# An antibody Fv against a Campylobacter protease

A lysine stands on a strand of Campylobacter hydrogenase maturation protease, with a proline-bearing loop beside it and hydrophobic residues nearby. This patch was the target site for an antibody Fv. All structures and binding outcomes here came from computational prediction, and none was measured experimentally.

Target sequence: MKKAILCVGNELRGDDAIGIELGKLIEREYSDYKVFYGYDTPEDEVYAIKTYEPDLVLIIDAAVGDDDSLEAEFMQNEAGIAFNTHTLPIHILARFIGEFCPKVLFLALFIKPENFAGIRQGLSNHGEKILKAGFEKFKQLNSILNTKD

Starting Fv: VH: DVQLQESGPSLVKPSQTLSLTCSVTGDSSTSGFLSWIRKFPGNRLEYMGYVSYSGRTYYNPSLKSRISITRDTSKNQYYLDLNSVTTEDTATYYCANGELAYWGQGTLVTVSA VL: DIVLTQSPATLSVTPGNSVSLSCRASQSVFNFLHWYQQKSHESPRLLIKYASTLDSGIPSRFSGSGSGTDFTLSINSVETEDFGMYFCQQSLVFPETFGGGTKLEIK

Co-folded model of the target and the binder:
Amino acid sequence: MKKAILCVGNELRGDDAIGIELGKLIEREYSDYKVFYGYDTPEDEVYAIKTYEPDLVLIIDAAVGDDDSLEAEFMQNEAGIAFNTHTLPIHILARFIGEFCPKVLFLALFIKPENFAGIRQGLSNHGEKILKAGFEKFKQLNSILNTKD
Amino acid sequence: DVQLQESGPSLVKPSQTLSLTCSVTGDSSTSGFLSWIRKFPGNRLEYMGYVSYSGRTYYNPSLKSRISITRDTSKNQYYLDLNSVTTEDTATYYCANGELAYWGQGTLVTVSA
Amino acid sequence: DIVLTQSPATLSVTPGNSVSLSCRASQSVFNFLHWYQQKSHESPRLLIKYASTLDSGIPSRFSGSGSGTDFTLSINSVETEDFGMYFCQQSLVFPETFGGGTKLEIK
Repeated sequence: MKKAILCVGNELRGDDAIGIELGKLIEREYSDYKVFYGYDTPEDEVYAIKTYEPDLVLIIDAAVGDDDSLEAEFMQNEAGIAFNTHTLPIHILARFIGEFCPKVLFLALFIKPENFAGIRQGLSNHGEKILKAGFEKFKQLNSILNTKD
Repeated sequence: DVQLQESGPSLVKPSQTLSLTCSVTGDSSTSGFLSWIRKFPGNRLEYMGYVSYSGRTYYNPSLKSRISITRDTSKNQYYLDLNSVTTEDTATYYCANGELAYWGQGTLVTVSA
Repeated sequence: DIVLTQSPATLSVTPGNSVSLSCRASQSVFNFLHWYQQKSHESPRLLIKYASTLDSGIPSRFSGSGSGTDFTLSINSVETEDFGMYFCQQSLVFPETFGGGTKLEIK
């Protein structure tokens, strides 16, 4: 089963880099995922992903939610979450990928607006916490996907 | 308006190949890939497998050496072949889109001598 | 394979009353759990996707909740057209699997 990651974010916008940073962690630690770096124009990677012909695509992106306790959650492509850094809404992106991929998953990494306002390098302390939570969530998914009976 | 419709024989003898066709008409929103599912007597549902628009397949391991799912892109038709059937393959067979949101009406296939 | 266990197997209810149907997964499926209704001689109808999102055109008396391994379908004020079979289905791990179903019948 071919598995792909599409990482979304902007490395010049503080915690908005968090999807990219998680993609780098996954790429270093897991060889059975093909990681595509979409940055702030993830739609540009759709053709390359289509050519790879994955059976599963995990989209990883920062989100801003109503609940300060949210850290990292798997979400459907239309929930009431705000995505601030893309030219294309994530649910439309997921629909494009869903035309050729039978399983499209979305991992939302919940960051705070004050931590990506303006230009800054690197993750805040909160961003680092969310990165760890996202990686734990990914490891849970990976364990489930690779369970052999 | 998307419609899926199964067609094929309603009676198959043991050891033969069960062959079904799914015809898809209407909106292309379901054009990504197509799944086959069957429902046994007693209401147990089993996911059988899928074929993608590019011809890639997945088969449930419980069926793996017996099942083949193919498509004809020019006709927008999808095919299920299940080899070496037994009476335990008697079921209603459905085709559905990849998210299992749109289902055909189902076709009952009885395997009997 | 991920086993989905539905309970109860049969639920008898008088129209107008509310009910809850349970689905339990053998391992976490996060929110990748969906609910279907199937009436006699019909194909399955998607009701709830991703644990809690109503599919388009489904009456608001249906709702879903849960995550991980424990999921509930609730029907507020059951109507006569609601009688039939209800199945849960997980979409996280291939092969996708279905619960054994709950039959909702008139008391």

HC and LC mark the antibody's heavy and light chains, and unprefixed residues belong to the target. Numbering runs sequentially along each chain. The lysine, Lys103, initially formed a salt bridge with LC Glu96 and a hydrogen bond with the LC Ser91 backbone. Each variant was built from and compared with the reference, the best design up to that point.

## CDR-H2 and CDR-L1

With HC Arg56 to Lys and LC Phe32 to Gln together, predicted affinity fell sharply. HC Arg56 had formed a salt bridge with Asp55 and a hydrogen bond to the Glu53 backbone, while LC Phe32 had rested against Phe74 and Leu105. Lysine keeps the charge but has fewer hydrogen-bond donors, and glutamine replaces a ring with a polar amide. The variant had no reliable binding geometry, and neither mutation could be blamed individually.

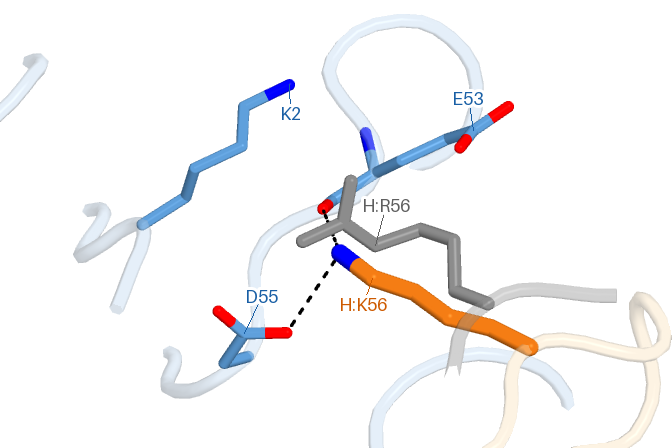
HC Arg56 to Lys near Glu53 and Asp55, with the old side chain gray, the new one orange and target residues blue. Here and below, any dashes link polar atoms that lie close in one sampled model; only those that persist from model to model count as bonds in the text.

What HC Tyr50 to Asn did to predicted binding was improve it, and the variant became the reference. The tyrosine had touched Pro102, whereas the asparagine made no lasting contact. Instead, HC Tyr58 met Pro102 and hydrogen-bonded to Asp55, so the smaller residue may have made room for its neighbour. Elsewhere, a like-charge approach between LC Asp1 and Asp149 disappeared, as did contact between LC Phe94 and Lys103.

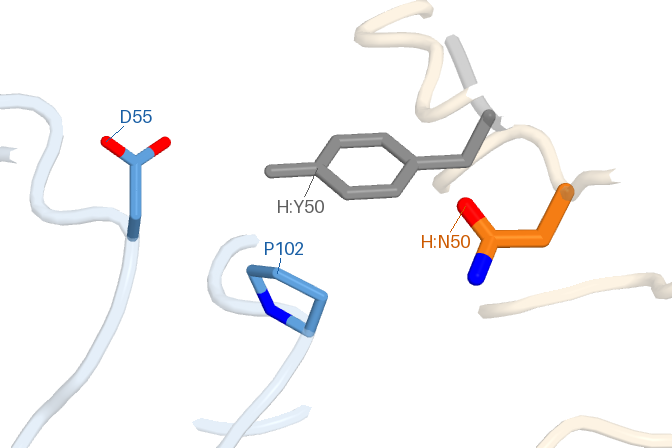
HC Tyr50 to Asn, shown with Asp55 and Pro102.

LC Phe30 to Trp was likely a major setback for binding. The phenylalanine had nestled among Phe74 and the helix residues Lys137, Gln140, Leu141 and Ile144. With tryptophan, the Fv could not be placed with confidence, perhaps because the larger ring did not fit.

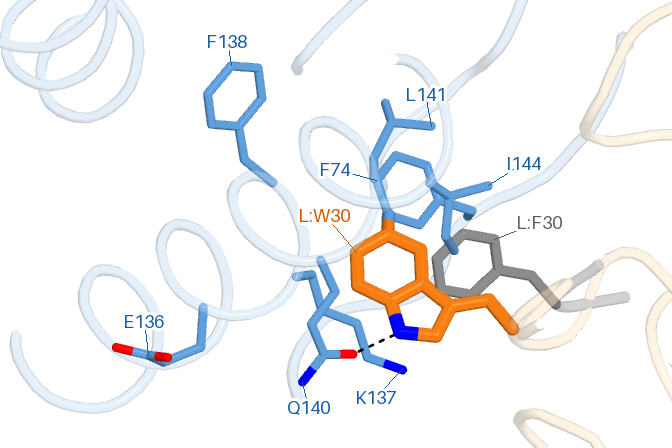
LC Phe30 to Trp among Phe74, Lys137, Gln140, Leu141 and Ile144.

The LC Phe30 to Asn variant showed greatly reduced predicted binding, and its placement was also uncertain. A small amide would cover little of the nonpolar surface that phenylalanine had occupied. Together, the two substitutions suggested that both size and hydrophobicity mattered here, and LC Phe30 stayed.

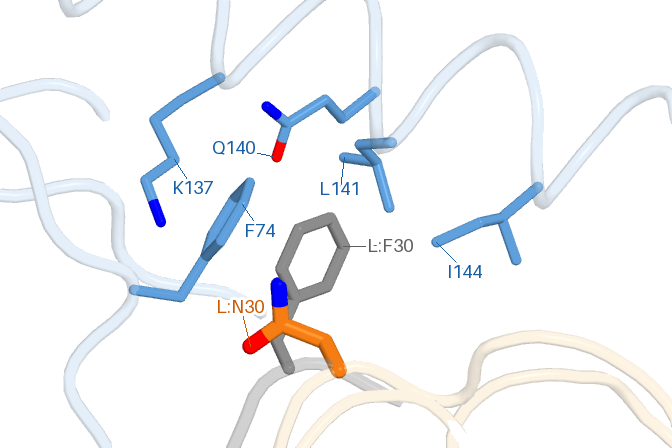
LC Phe30 to Asn beside Phe74, Lys137, Gln140, Leu141 and Ile144.

## Around Pro102 and Leu105

Combining HC Tyr58 to Leu with LC Leu92 to Pro greatly weakened predicted binding and left no dependable model of the complex. HC Tyr58 had engaged Asp55 and Pro102, and LC Leu92 had lain against Leu105 and Ile144. Leucine cannot supply the tyrosine's hydrogen bond, and proline could distort CDR-L3, so either change might have been responsible.

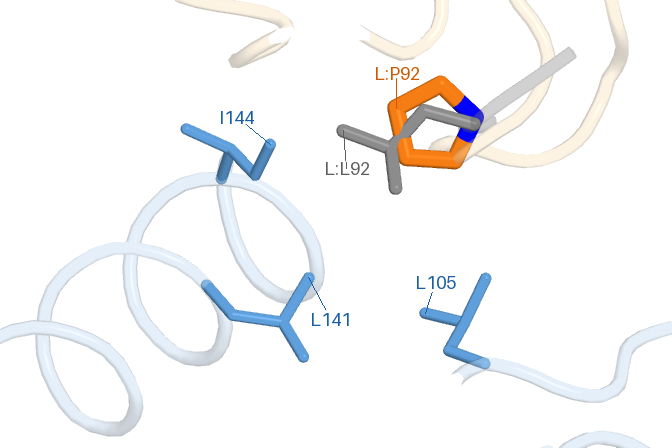
LC Leu92 to Pro near Leu105, Leu141 and Ile144.

With HC Gly98 to Leu, expected affinity rose, and the mutation was carried forward. Neither residue at this CDR-H3 position touched the target consistently, although LC Asn31 gained a hydrogen bond to Gln76. Replacing glycine may have stiffened the loop, but the contacts did not clearly explain the gain.

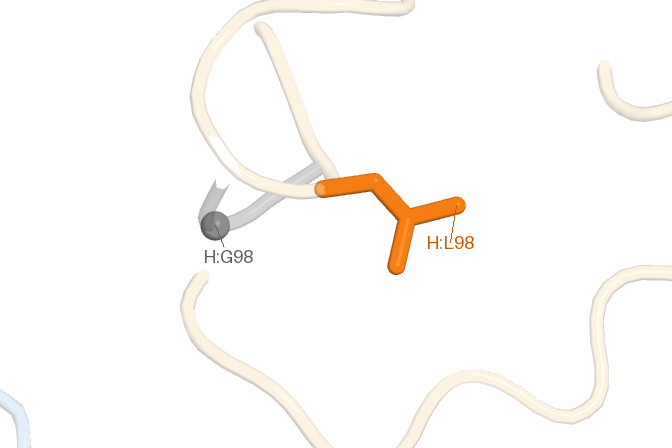
HC Gly98 to Leu, with no target residue close enough to be drawn.

The effect of HC Tyr58 to Trp was to improve predicted binding, giving a new reference. The tyrosine's contacts with Asp55 and Pro102 were lost, and tryptophan formed no stable replacements in this model. However, LC Phe94 now met Pro102 and Lys103, and LC Gln27 hydrogen-bonded to Thr147. The benefit may have come from a small shift in how the Fv sat.

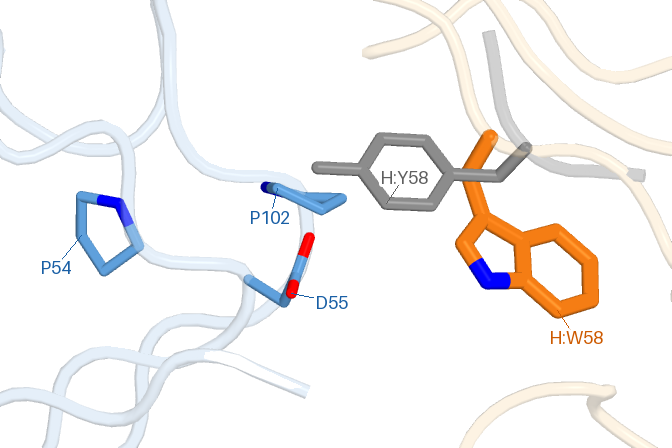
HC Tyr58 to Trp near Pro54, Asp55 and Pro102.

## The light chain at Phe74, Leu105 and Ile144

LC Leu92 to Trp was predicted to be a severe setback. Leucine had bridged Leu105 on a strand and Ile144 on a helix, whereas the variant found no convincing position on the target. The bulky indole was probably too large for that space.

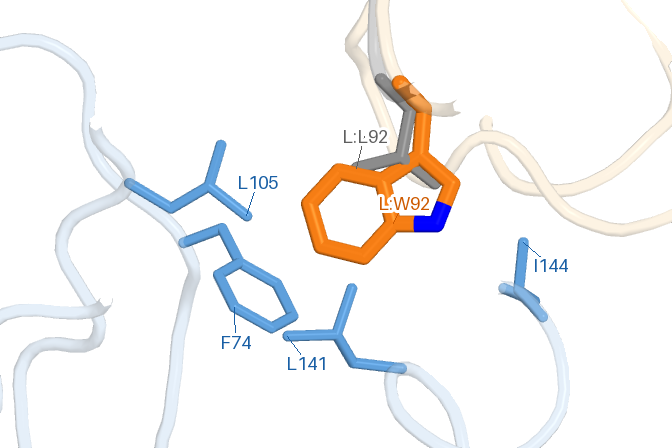
LC Leu92 to Trp, overlaid on the earlier design's pose, with Phe74, Leu105, Leu141 and Ile144.

The LC Leu92 to Gly variant showed far weaker computed binding, again without a trustworthy arrangement. Glycine removed the side chain that had touched Leu105 and Ile144, presumably leaving a gap and a looser loop.

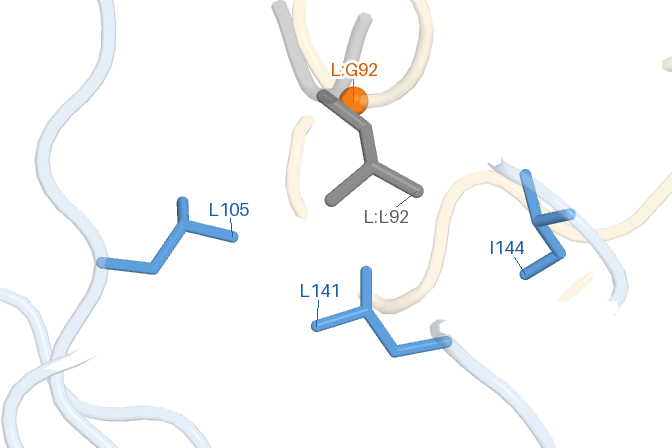
LC Leu92 to Gly, overlaid on the earlier design's pose, with Leu105, Leu141 and Ile144.

LC Phe32 to Ser weakened predicted binding. The ring had covered Phe74 and Leu105, but the short, polar serine held no regular contact with the target. The LC Gln27 hydrogen bond to Thr147 and the LC Phe30 contact with Lys137 also vanished, suggesting that the ring helped seat the rest of CDR-L1.

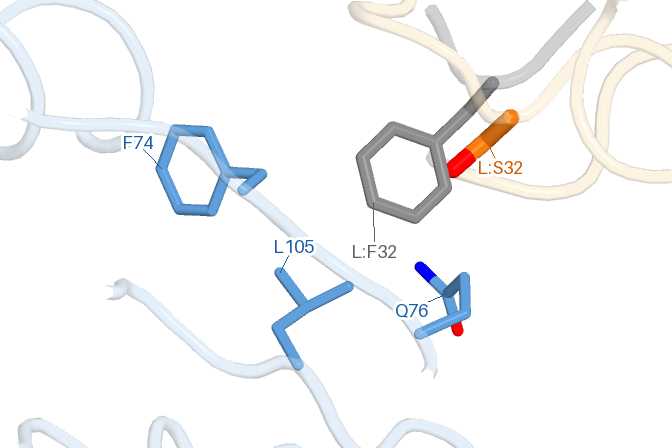
LC Phe32 to Ser beside Phe74, Gln76 and Leu105.

With LC Phe32 to Asn, modelled affinity dropped steeply, and the binding geometry became uncertain. Like serine and the earlier glutamine, asparagine was a polar substitute for a ring facing hydrophobic Phe74 and Leu105. That mismatch probably hurt, although the contacts did not reveal why asparagine fared worse than serine.

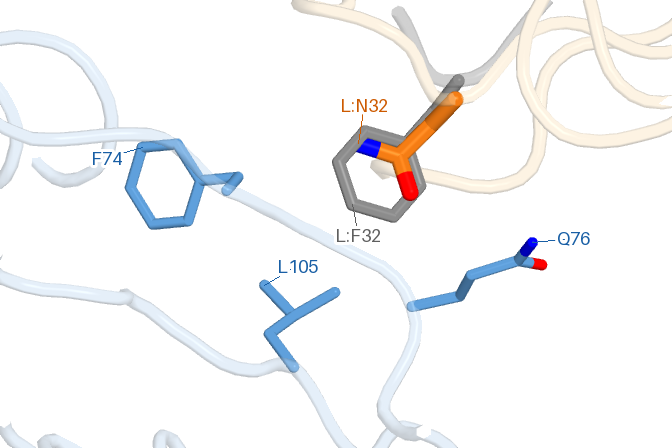
LC Phe32 to Asn beside Phe74, Gln76 and Leu105.

What LC Leu92 to Met did to predicted binding was reduce it drastically, leaving no credible docked structure. Methionine is hydrophobic and close to leucine in volume, but it is unbranched and more flexible. Since larger, smaller and similarly sized residues all fared badly, the fit against Leu105 and Ile144 seemed to depend on leucine's shape. The reference remained unchanged.

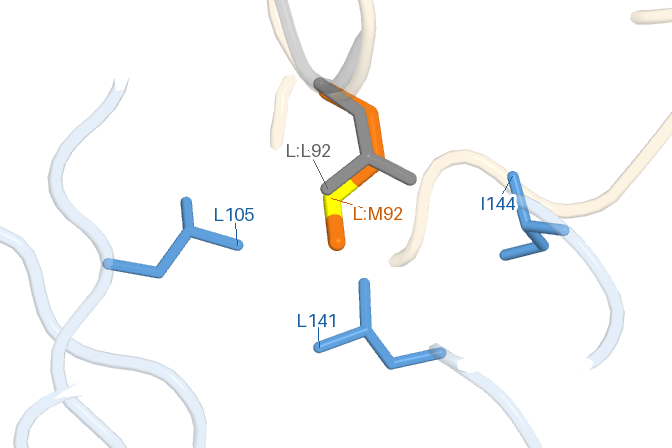
LC Leu92 to Met near Leu105, Leu141 and Ile144.

## The heavy chain around Lys50 and Glu99

HC Ser54 to Glu was likely an improvement in binding and joined the reference. Serine had hydrogen-bonded to the Glu99 backbone, and glutamate exchanged that for a salt bridge with Lys50. Its length and negative charge apparently suited this lysine on a neighbouring helix.

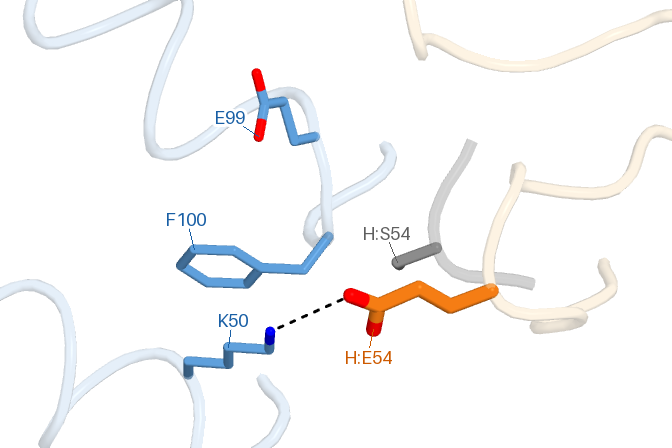
HC Ser54 to Glu with Lys50, Glu99 and Phe100.

The HC Phe33 to Val variant showed essentially unchanged predicted binding and was not retained. Phenylalanine had spanned Phe100, Cys101 and Pro102, while valine reached only Pro102. New contacts may have compensated: HC Thr30 touched and hydrogen-bonded to Glu99, and HC Ser31 met Arg95.

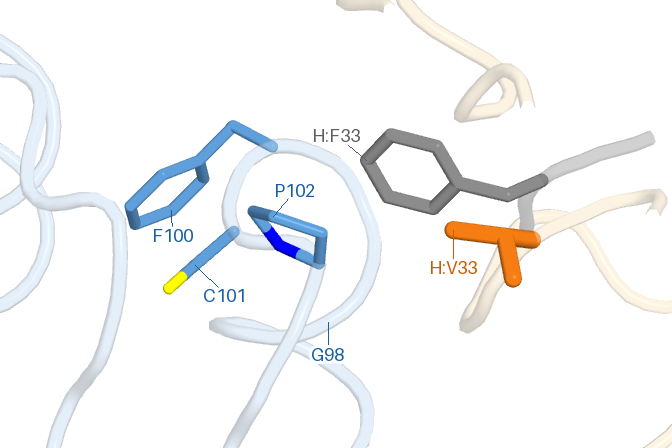
HC Phe33 to Val near Gly98, Phe100, Cys101 and Pro102.

Together, HC Gly32 to Phe and HC Leu34 to Trp strengthened predicted binding, and both were kept. Neither original residue had maintained contact with the target. The new phenylalanine leaned against Glu99, the tryptophan made no persistent contact, and HC Leu98 now reached Pro102. Added surface or a reshaped CDR-H1 could have helped, but the contributions could not be separated.

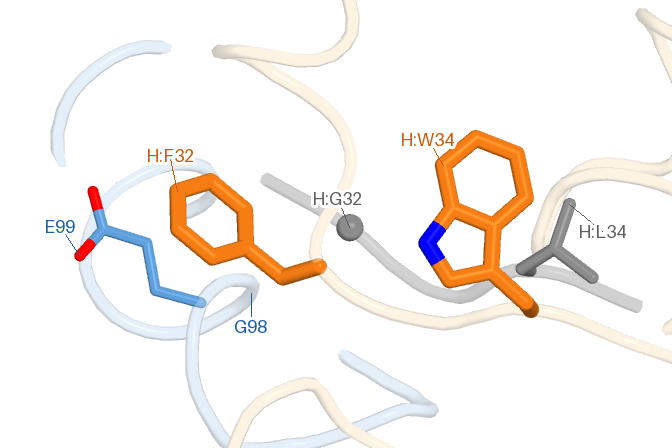
HC Gly32 to Phe and HC Leu34 to Trp near Gly98 and Glu99.

## The complete interface

This last variant was the best overall, with far better predicted binding than the start and a confidently modelled interface. It carried Phe32, Trp34, Asn50, Glu54, Trp58 and Leu98 in the HC, and an unchanged LC. In its model, HC Trp58 did touch Pro102 and hydrogen-bond to Asp55, while LC Asp1 again lay near the like-charged Asp149.

Final Fv: VH: DVQLQESGPSLVKPSQTLSLTCSVTGDSSTSFFWSWIRKFPGNRLEYMGNVSYEGRTWYNPSLKSRISITRDTSKNQYYLDLNSVTTEDTATYYCANLELAYWGQGTLVTVSA VL: DIVLTQSPATLSVTPGNSVSLSCRASQSVFNFLHWYQQKSHESPRLLIKYASTLDSGIPSRFSGSGSGTDFTLSINSVETEDFGMYFCQQSLVFPETFGGGTKLEIK

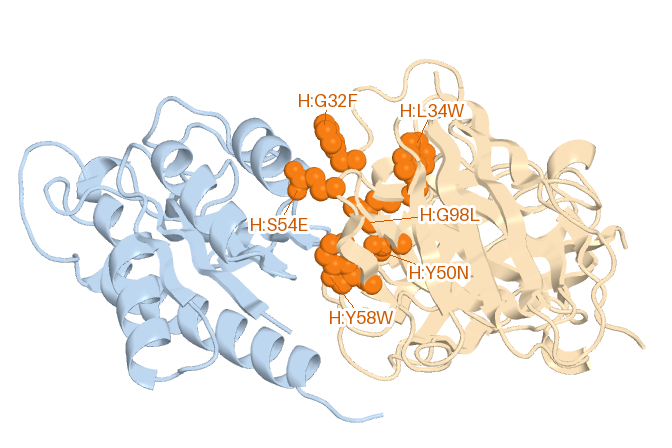
The final complex, with the target pale blue, the Fv pale orange and the mutated side chains as orange spheres.

## What this target wants

The predictions favored closely fitted hydrophobic side chains over Phe74, Leu105 and the helix carrying Ile144: phenylalanine at LC positions 30 and 32, and leucine at LC position 92. They argued against polar replacements for either ring, tryptophan at LC position 30 or 92, and glycine or even methionine in place of that leucine.

Around this core, the favored design paired charges: LC Glu96 with Lys103, HC Arg56 with Asp55, and HC Glu54 with Lys50. Only the last pairing was probed by a single mutation.

The heavy chain offered more latitude. Near the stretch from Glu99 to Pro102, the predictions preferred asparagine over tyrosine at HC position 50, tryptophan at HC position 58, leucine at HC position 98, and HC Phe32 together with HC Trp34. HC position 33 accepted either phenylalanine or valine.